# Nanobody variants against a Peptidase C39 domain-containing protein

The starting design is a 117-residue nanobody (VHH) that sets all three CDR loops against a Peptidase C39 domain-containing protein from the Patescibacteria group.

Target sequence: MRSVSQKDNLGCGIACIAFILKRDYLEISSVLGRFKANNEGFNCKELSEILYKFGFVYSYKYLRPHLKRGIYKNGVIVFVKRSKKYPSGHYLVRWNNLWMDPWINFLQNKKISEAKSCFRRRLPGMPIYGIFPSTERLV

Starting design: EVQLVESGGGLVQPGGSLTLSCAASGFISRLISTAWYRQAPGKKRELVAFIIGFVLINYMDSVKGRFTISRDNAKNSVYLQMNSLRAEDTAVYYCAAEFFDLDDESWGQGTLVTVSS

Backbone model:
Amino acid sequence: MRSVSQKDNLGCGIACIAFILKRDYLEISSVLGRFKANNEGFNCKELSEILYKFGFVYSYKYLRPHLKRGIYKNGVIVFVKRSKKYPSGHYLVRWNNLWMDPWINFLQNKKISEAKSCFRRRLPGMPIYGIFPSTERLV
Amino acid sequence: EVQLVESGGGLVQPGGSLTLSCAASGFISRLISTAWYRQAPGKKRELVAFIIGFVLINYMDSVKGRFTISRDNAKNSVYLQMNSLRAEDTAVYYCAAEFFDLDDESWGQGTLVTVSS
Repeated sequence: MRSVSQKDNLGCGIACIAFILKRDYLEISSVLGRFKANNEGFNCKELSEILYKFGFVYSYKYLRPHLKRGIYKNGVIVFVKRSKKYPSGHYLVRWNNLWMDPWINFLQNKKISEAKSCFRRRLPGMPIYGIFPSTERLV
Repeated sequence: EVQLVESGGGLVQPGGSLTLSCAASGFISRLISTAWYRQAPGKKRELVAFIIGFVLINYMDSVKGRFTISRDNAKNSVYLQMNSLRAEDTAVYYCAAEFFDLDDESWGQGTLVTVSS
């Protein structure tokens, strides 16, 4: 699977969904409207509802300590806590023992037009929410 | 493994209608997309329509307004409603599907549609 770069400042969650759907960012964001991805961002509930529209049953949960062990399954999306490094937080998706990062060069370059995606071994911050595929269909 | 089975092909007069079905057997994986392709004798296979989830739908230009793709999750099936059929729609129609956990598309065996007087 190819990594997916976000094309909007607050579009990391949409990029994670596009990755899951094996589509590029613009194919998915054009259906959902790009205004929200540039101005508001998406919370975990909204991303779960979008995944449902695309035929994927997901649920979201606050990552209490026992749930943190469960984020290492393919297709799990995590939200990294807001911080000085990530003022709006950040979404990443688990794939093949790595994390797909929609804006891996964010700390070095904050221009959205130059955002690059890649797979990374470790999360760039503290995961506080997880968006999990249905256990009945995925495990 | 997932197997796809097409049905609903047959002989129809010009201007007639057919409904093609694509059913997944053994399907327990996450379905991303389904597409209908067709191949007429001596021609390249061409994409007719595709659907991603329930919301992203596309058609080749020559079938827009005549063909409708739809998905029924309860029946694990995708349909192609073909209206106002023409002789040039004569082909073997194939369904293909993408799944999250599989690298390659899954393909059906095809169903023949013949539009003739």

Residues are numbered sequentially along each chain, not by an antibody scheme. In CDR1, R30 and I32 both rest on target F56. CDR2 lies against helical target residues V31 and F54 and makes a backbone hydrogen bond with target K53. In CDR3, E98 forms a salt bridge with target R23, F99, F100 and L102 make backbone hydrogen bonds to target K22, and F100 sits among target M1, I20, F56, N74, G75 and W95.

All structures and binding effects described here are computed, not measured.

## 1. G53S

With G53S, binding is expected to fall far below that of the starting design, the first running best. Binder G53 in CDR2 only grazes target K53, F54 and G55, and the serine variant has no reliable placement. The site may lack room for a side chain, or the loop may need a backbone shape that favors glycine.

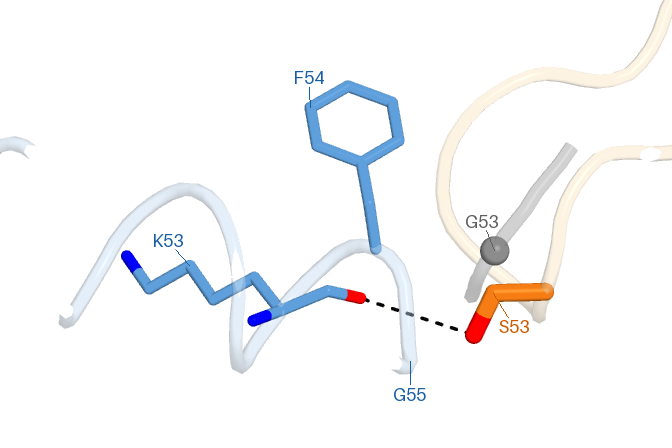
G53S beside target K53, F54 and G55, with the old side chain gray, the new one orange and target residues blue. The close-ups each come from a single predicted structure, whose polar contacts are dashed; a bond that most other predictions lack is treated as absent in the text.

## 2. G53L and L102E

Predicted engagement wanes sharply with G53L and L102E. Leucine adds bulk at the CDR2 glycine, while glutamate puts a charge on a CDR3 residue that makes a backbone hydrogen bond to target K22. No dependable pose emerges, and the two effects cannot be separated.

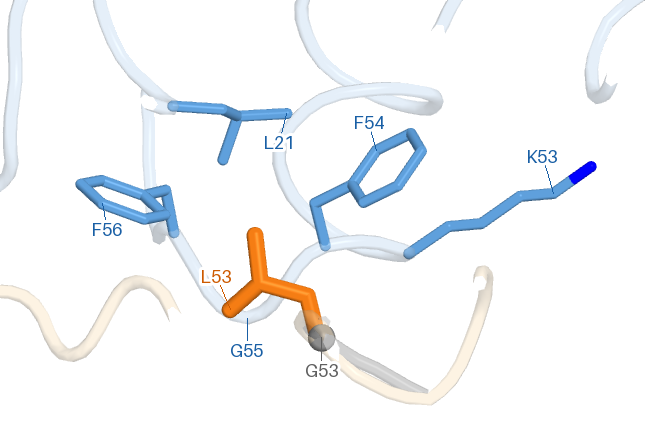
G53L laid onto the earlier pose, with target L21, K53, F54, G55 and F56.

## 3. G53F and F54W

The modelled effect of G53F with F54W is greatly reduced engagement. In the running best, binder F54 pairs its backbone with target K53 and leans on target G55. Two enlarged neighbors could crowd this close approach, although the variant's position is too uncertain to confirm it.

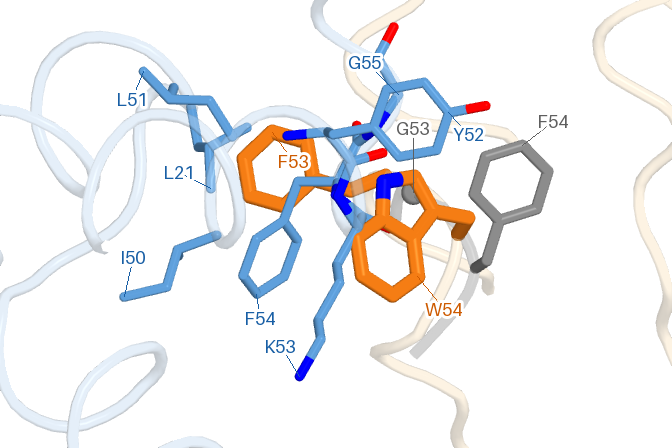
G53F and F54W laid onto the earlier pose, near target Y52, K53, F54 and G55.

## 4. L31V

The L31V variant is predicted to perform far worse than the running best. Binder L31 in CDR1 only brushes target F54 and F56, so its contacts do not explain why the variant lacks a clear pose. The shorter, beta-branched valine may support the loop's shape less well.

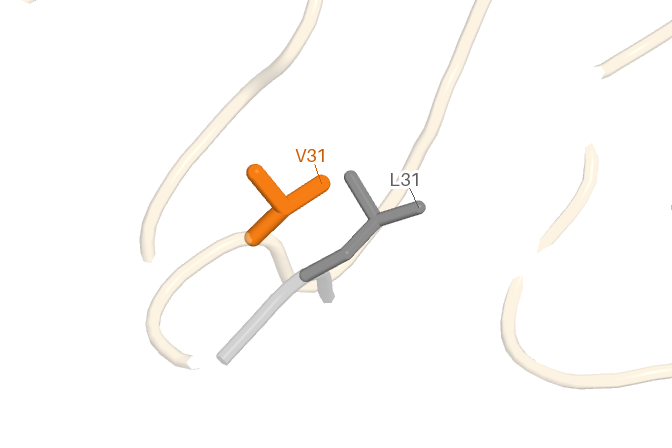
L31V laid onto the earlier pose, with no target residue close enough to draw.

## 5. D103P

The computed affinity of D103P comes out ahead, making it the running best. Neither aspartate nor proline at this CDR3 position touches the target steadily, but binder E98 gains packing against target K22. Proline restricts the backbone and may hold the loop in a useful shape; removing a charge could also contribute.

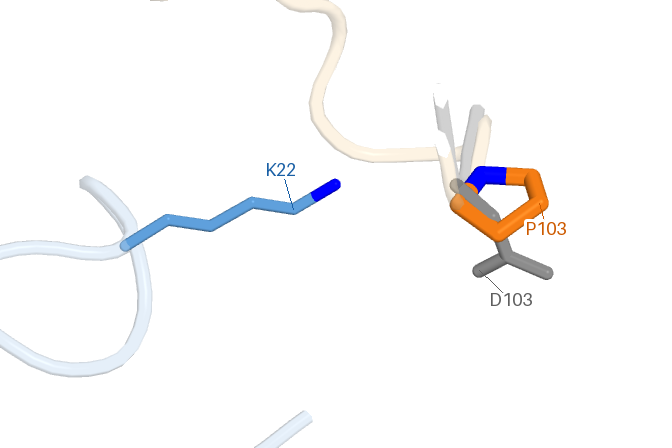
D103P shown with target K22.

## 6. I32Q

With I32Q, binding is expected to drop steeply relative to the running best. Binder I32 in CDR1 nestles against target L21, K22 and F56, whereas the glutamine variant cannot be placed with confidence. A polar amide probably suits this largely nonpolar patch poorly.

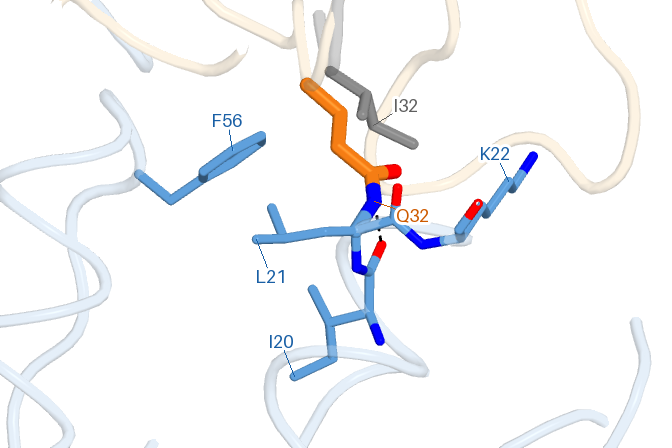
I32Q among target I20, L21, K22 and F56.

## 7. R30D and N58K

Modelled engagement weakens greatly with R30D and N58K. Binder R30 lies on target F56, while N58 in CDR2 has no steady partner. A short, charged aspartate may be a poor neighbor for the aromatic ring, but with two mutations and no trustworthy pose, the cause stays open.

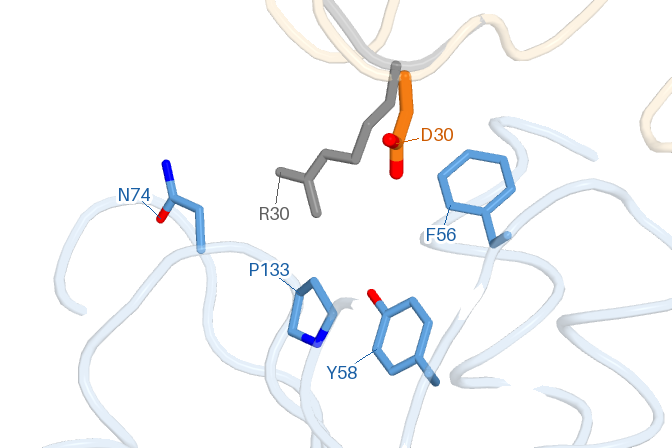
R30D laid onto the earlier pose, with target F56, Y58, N74 and P133.

## 8. T34N and V55I

Together, T34N and V55I improve predicted engagement, and both join D103P in the running best. In CDR2, V55 touches target K53 and F54 in the preceding model; isoleucine keeps both and also reaches target V31. Binder position 34 in CDR1 makes no steady contact before or after, while binder F27 gains packing on target R137. Isoleucine's extra carbon plausibly fills the space between target helices, though this variant isolates neither mutation.

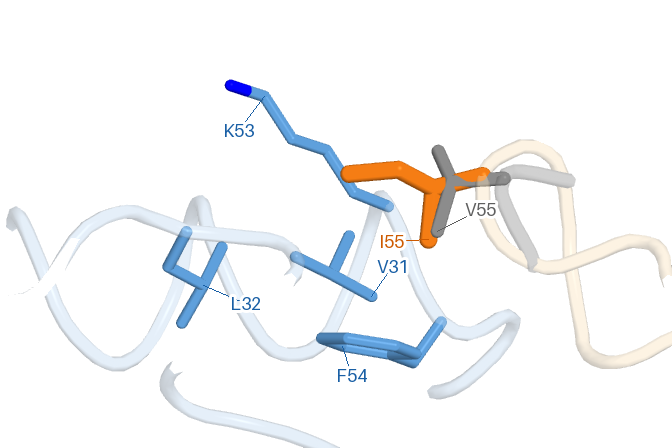
V55I against target V31, L32, K53 and F54.

## 9. R30N

The R30N variant is predicted to perform about on par with the running best and is not carried forward. Arginine packs against target F56 and P133, and asparagine keeps only F56. Binder F27 loses target R137 as binder N73 picks up target V139, perhaps a compensating trade. A positive charge at binder position 30 appears dispensable.

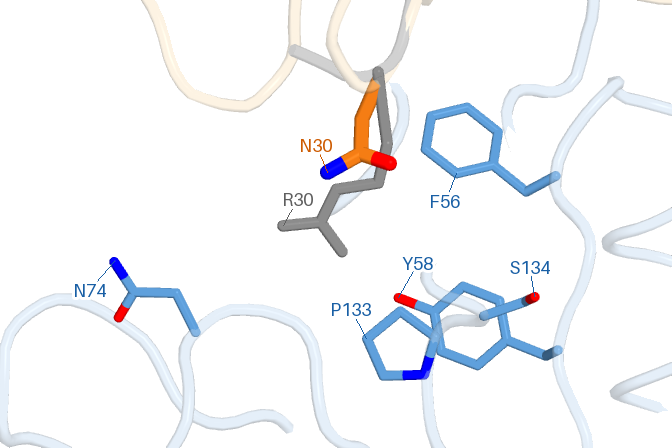
R30N near target F56, Y58, N74 and P133.

## 10. R30L and F54R

The computed affinity of R30L with F54R comes out far behind the running best. Leucine retains target F56 but not P133. At binder position 54, arginine preserves the backbone bond to target K53 but gives up the ring's packing on target Y52 and K53, and binder I55 also loses that lysine. Thinner CDR2 packing is a likely cause, though R30L may share responsibility.

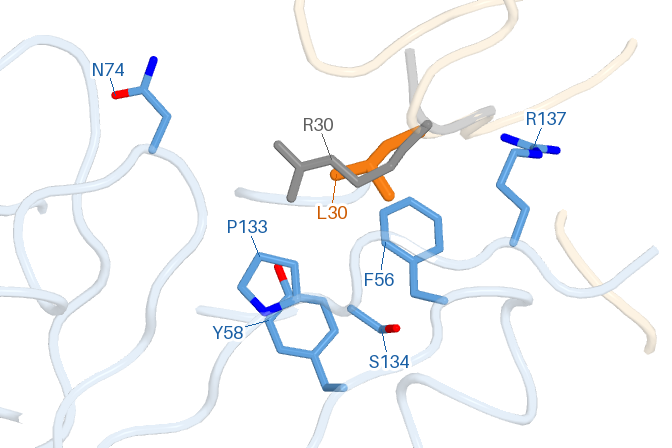
R30L near target F56, N74, P133 and R137.

## 11. R30K

With R30K, binding is expected to decrease relative to the running best. Lysine keeps the charge and the contact with target F56, but loses target P133, and binder F27 leaves target R137. Asparagine has the same losses at no evident cost, so they are an incomplete explanation, although here no new contact offsets them.

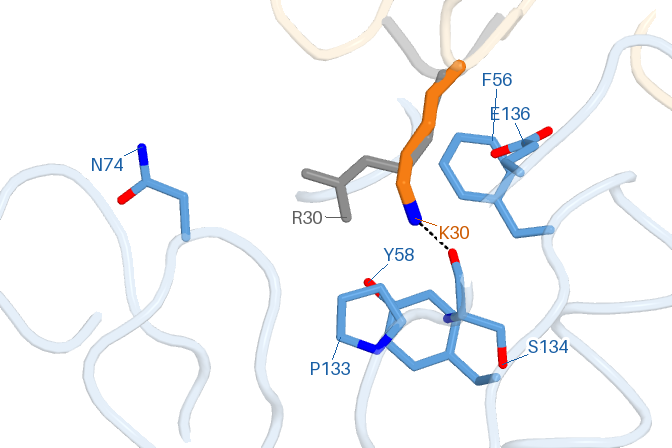
R30K near target F56, N74, P133 and E136.

## 12. G53V

Predicted engagement falls off sharply with G53V. Valine loses glycine's light touch on target K53, F54 and G55, and the binder shifts. Binder F27 parts from target R137, binder I32 from target K22, and binder F54 from target Y52. Like serine, valine seems incompatible with the close seating of CDR2, and here the disturbance extends to CDR1.

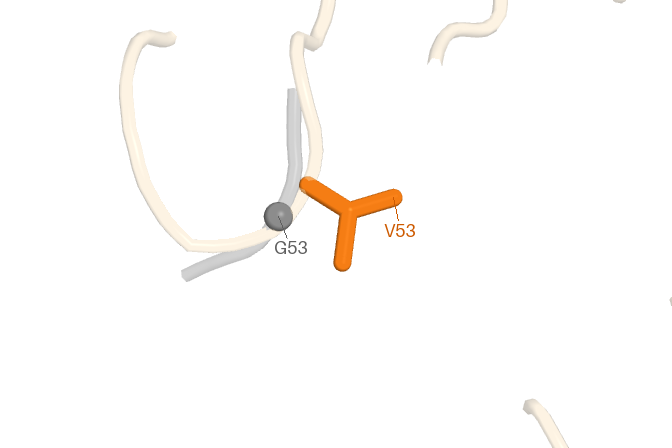
G53V with the old binder laid onto the new pose and no target residue close enough to draw.

## 13. R30N and I55V

The modelled effect of R30N with I55V is a large loss of engagement. Binder N30 now only skims target F56 and misses P133, while V55 touches the same target residues as isoleucine: V31, K53 and F54. Because R30N alone is about neutral, the result points to the value of isoleucine at 55, at least alongside N30. Valine may fit the same partners less snugly.

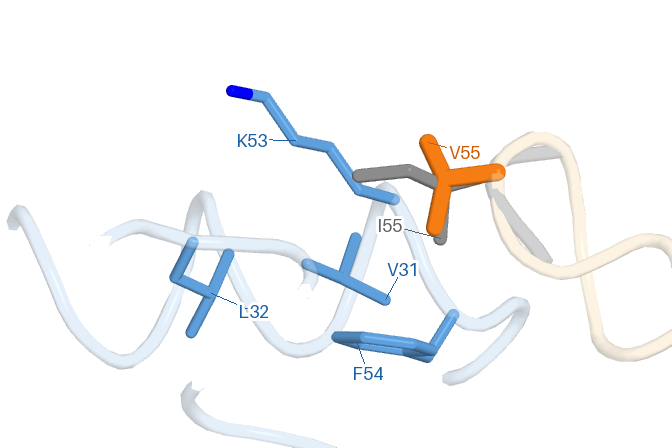
I55V against target V31, L32, K53 and F54.

## 14. I52F and I55F

The variant with I52F and I55F is predicted to perform far worse than the running best. Both CDR2 isoleucines press on target F54, with I52 also meeting target R23 and I55 target V31 and K53. The variant has no convincing pose, which suggests that one or both rings are too bulky despite being hydrophobic.

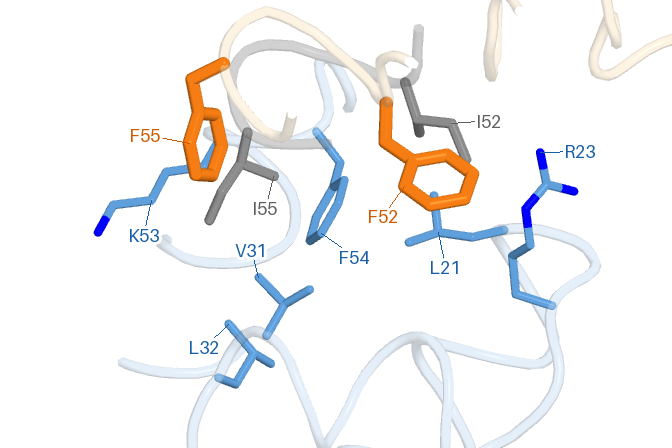
I52F and I55F near target R23, V31, K53 and F54.

## 15. F100I

The computed affinity of F100I trails the running best by a wide margin. Binder F100 in CDR3 fits among target M1, I20, N74, G75 and W95, and with isoleucine the binder's placement becomes uncertain. A smaller, branched side chain probably cannot cover this site as a flat aromatic ring does.

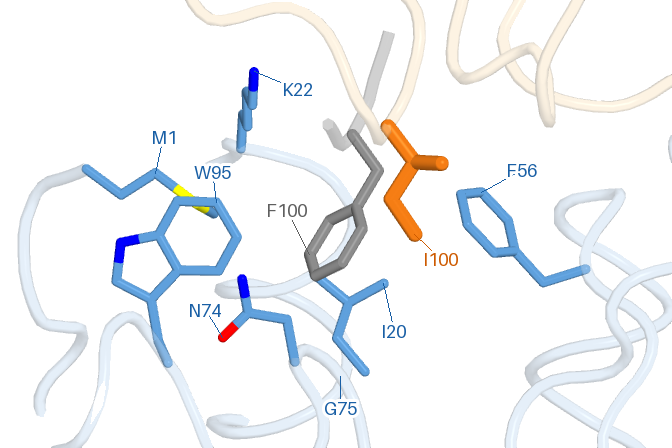
F100I laid onto the earlier pose, with target M1, I20, N74, G75 and W95.

## 16. R30F and F100D

With R30F and F100D, binding is expected to decrease greatly, and no reliable pose remains. Phenylalanine replaces the flexible arginine lying on target F56 and P133, while aspartate replaces the ring beside target I20 and W95. Burying a charge is costly, so F100D is a plausible cause, but the share of R30F is unknown.

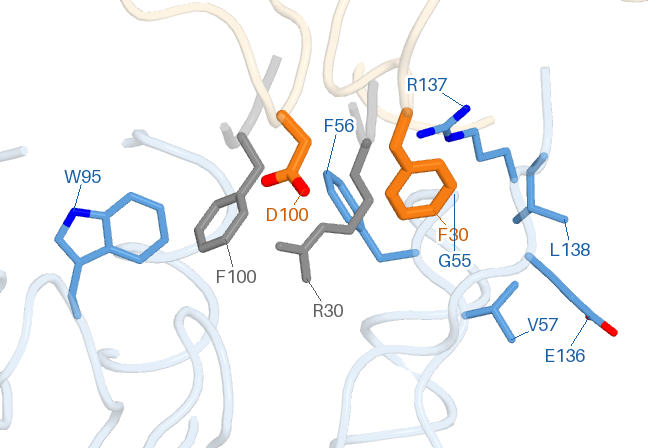
R30F and F100D shown with target F56, W95, R137 and L138.

## 17. I28Y and N58K

Predicted engagement intensifies with I28Y and N58K, and both are kept. In CDR1, I28 rests on target V139, whereas tyrosine packs against target L138 and hydrogen-bonds to its backbone. In CDR2, N58 has no steady contact, whereas the longer, positive lysine forms a salt bridge with target E27. Either or both could supply the gain. The presence of N58K here also makes R30D the likelier problem in variant 7.

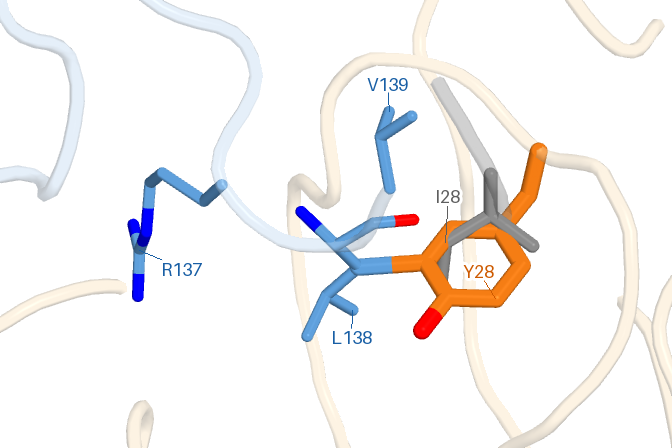
I28Y beside target R137, L138 and V139.

## The overall best and what this target wants

Variant 17 is the overall best. It carries I28Y, T34N, V55I, N58K and D103P, has a confidently modelled interface, and is predicted to bind far better than the starting design.

Final design: EVQLVESGGGLVQPGGSLTLSCAASGFYSRLISNAWYRQAPGKKRELVAFIIGFILIKYMDSVKGRFTISRDNAKNSVYLQMNSLRAEDTAVYYCAAEFFDLPDESWGQGTLVTVSS

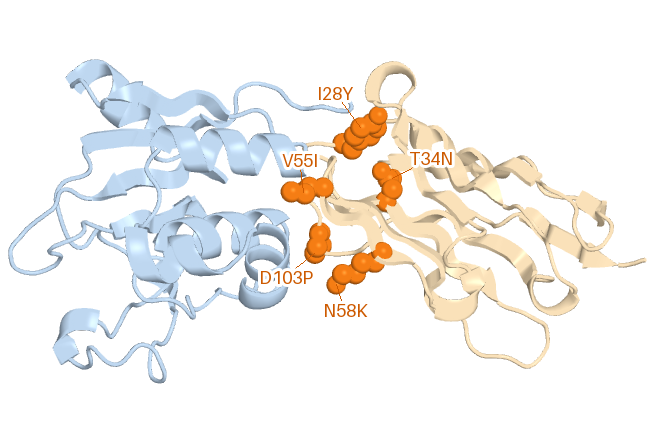
The final complex, with the target pale blue, the binder pale orange and side chains that differ from the start as orange spheres.

The predictions favor a closely fitted hydrophobic center. That means an aromatic ring at binder position 100 beside target I20 and W95, and isoleucine at 32 against target L21 and F56. In CDR2, they favor isoleucines at 52 and 55 on target F54, and phenylalanine at 54 along target Y52 and K53. Binder G53 and L31 matter more than their light starting contacts suggest, and P103 seems to help indirectly.

Around this center, the favored design pairs binder E98 with target R23 and binder K58 with target E27, bonds binder Y28 to the backbone of target L138, and keeps the CDR3 backbone hydrogen bonds to target K22. Binder position 30 does well with arginine, which in the final model also bonds to the backbone of target N74; asparagine is comparable while I55 is present, and lysine is poorer.

The predictions argue against adding a side chain at binder position 53, shortening 31, making 32 polar or removing the ring at 100. With less certainty, since these mutations come in pairs, they also disfavor aspartate at 30, arginine at 54 and aromatic bulk at 52 and 55.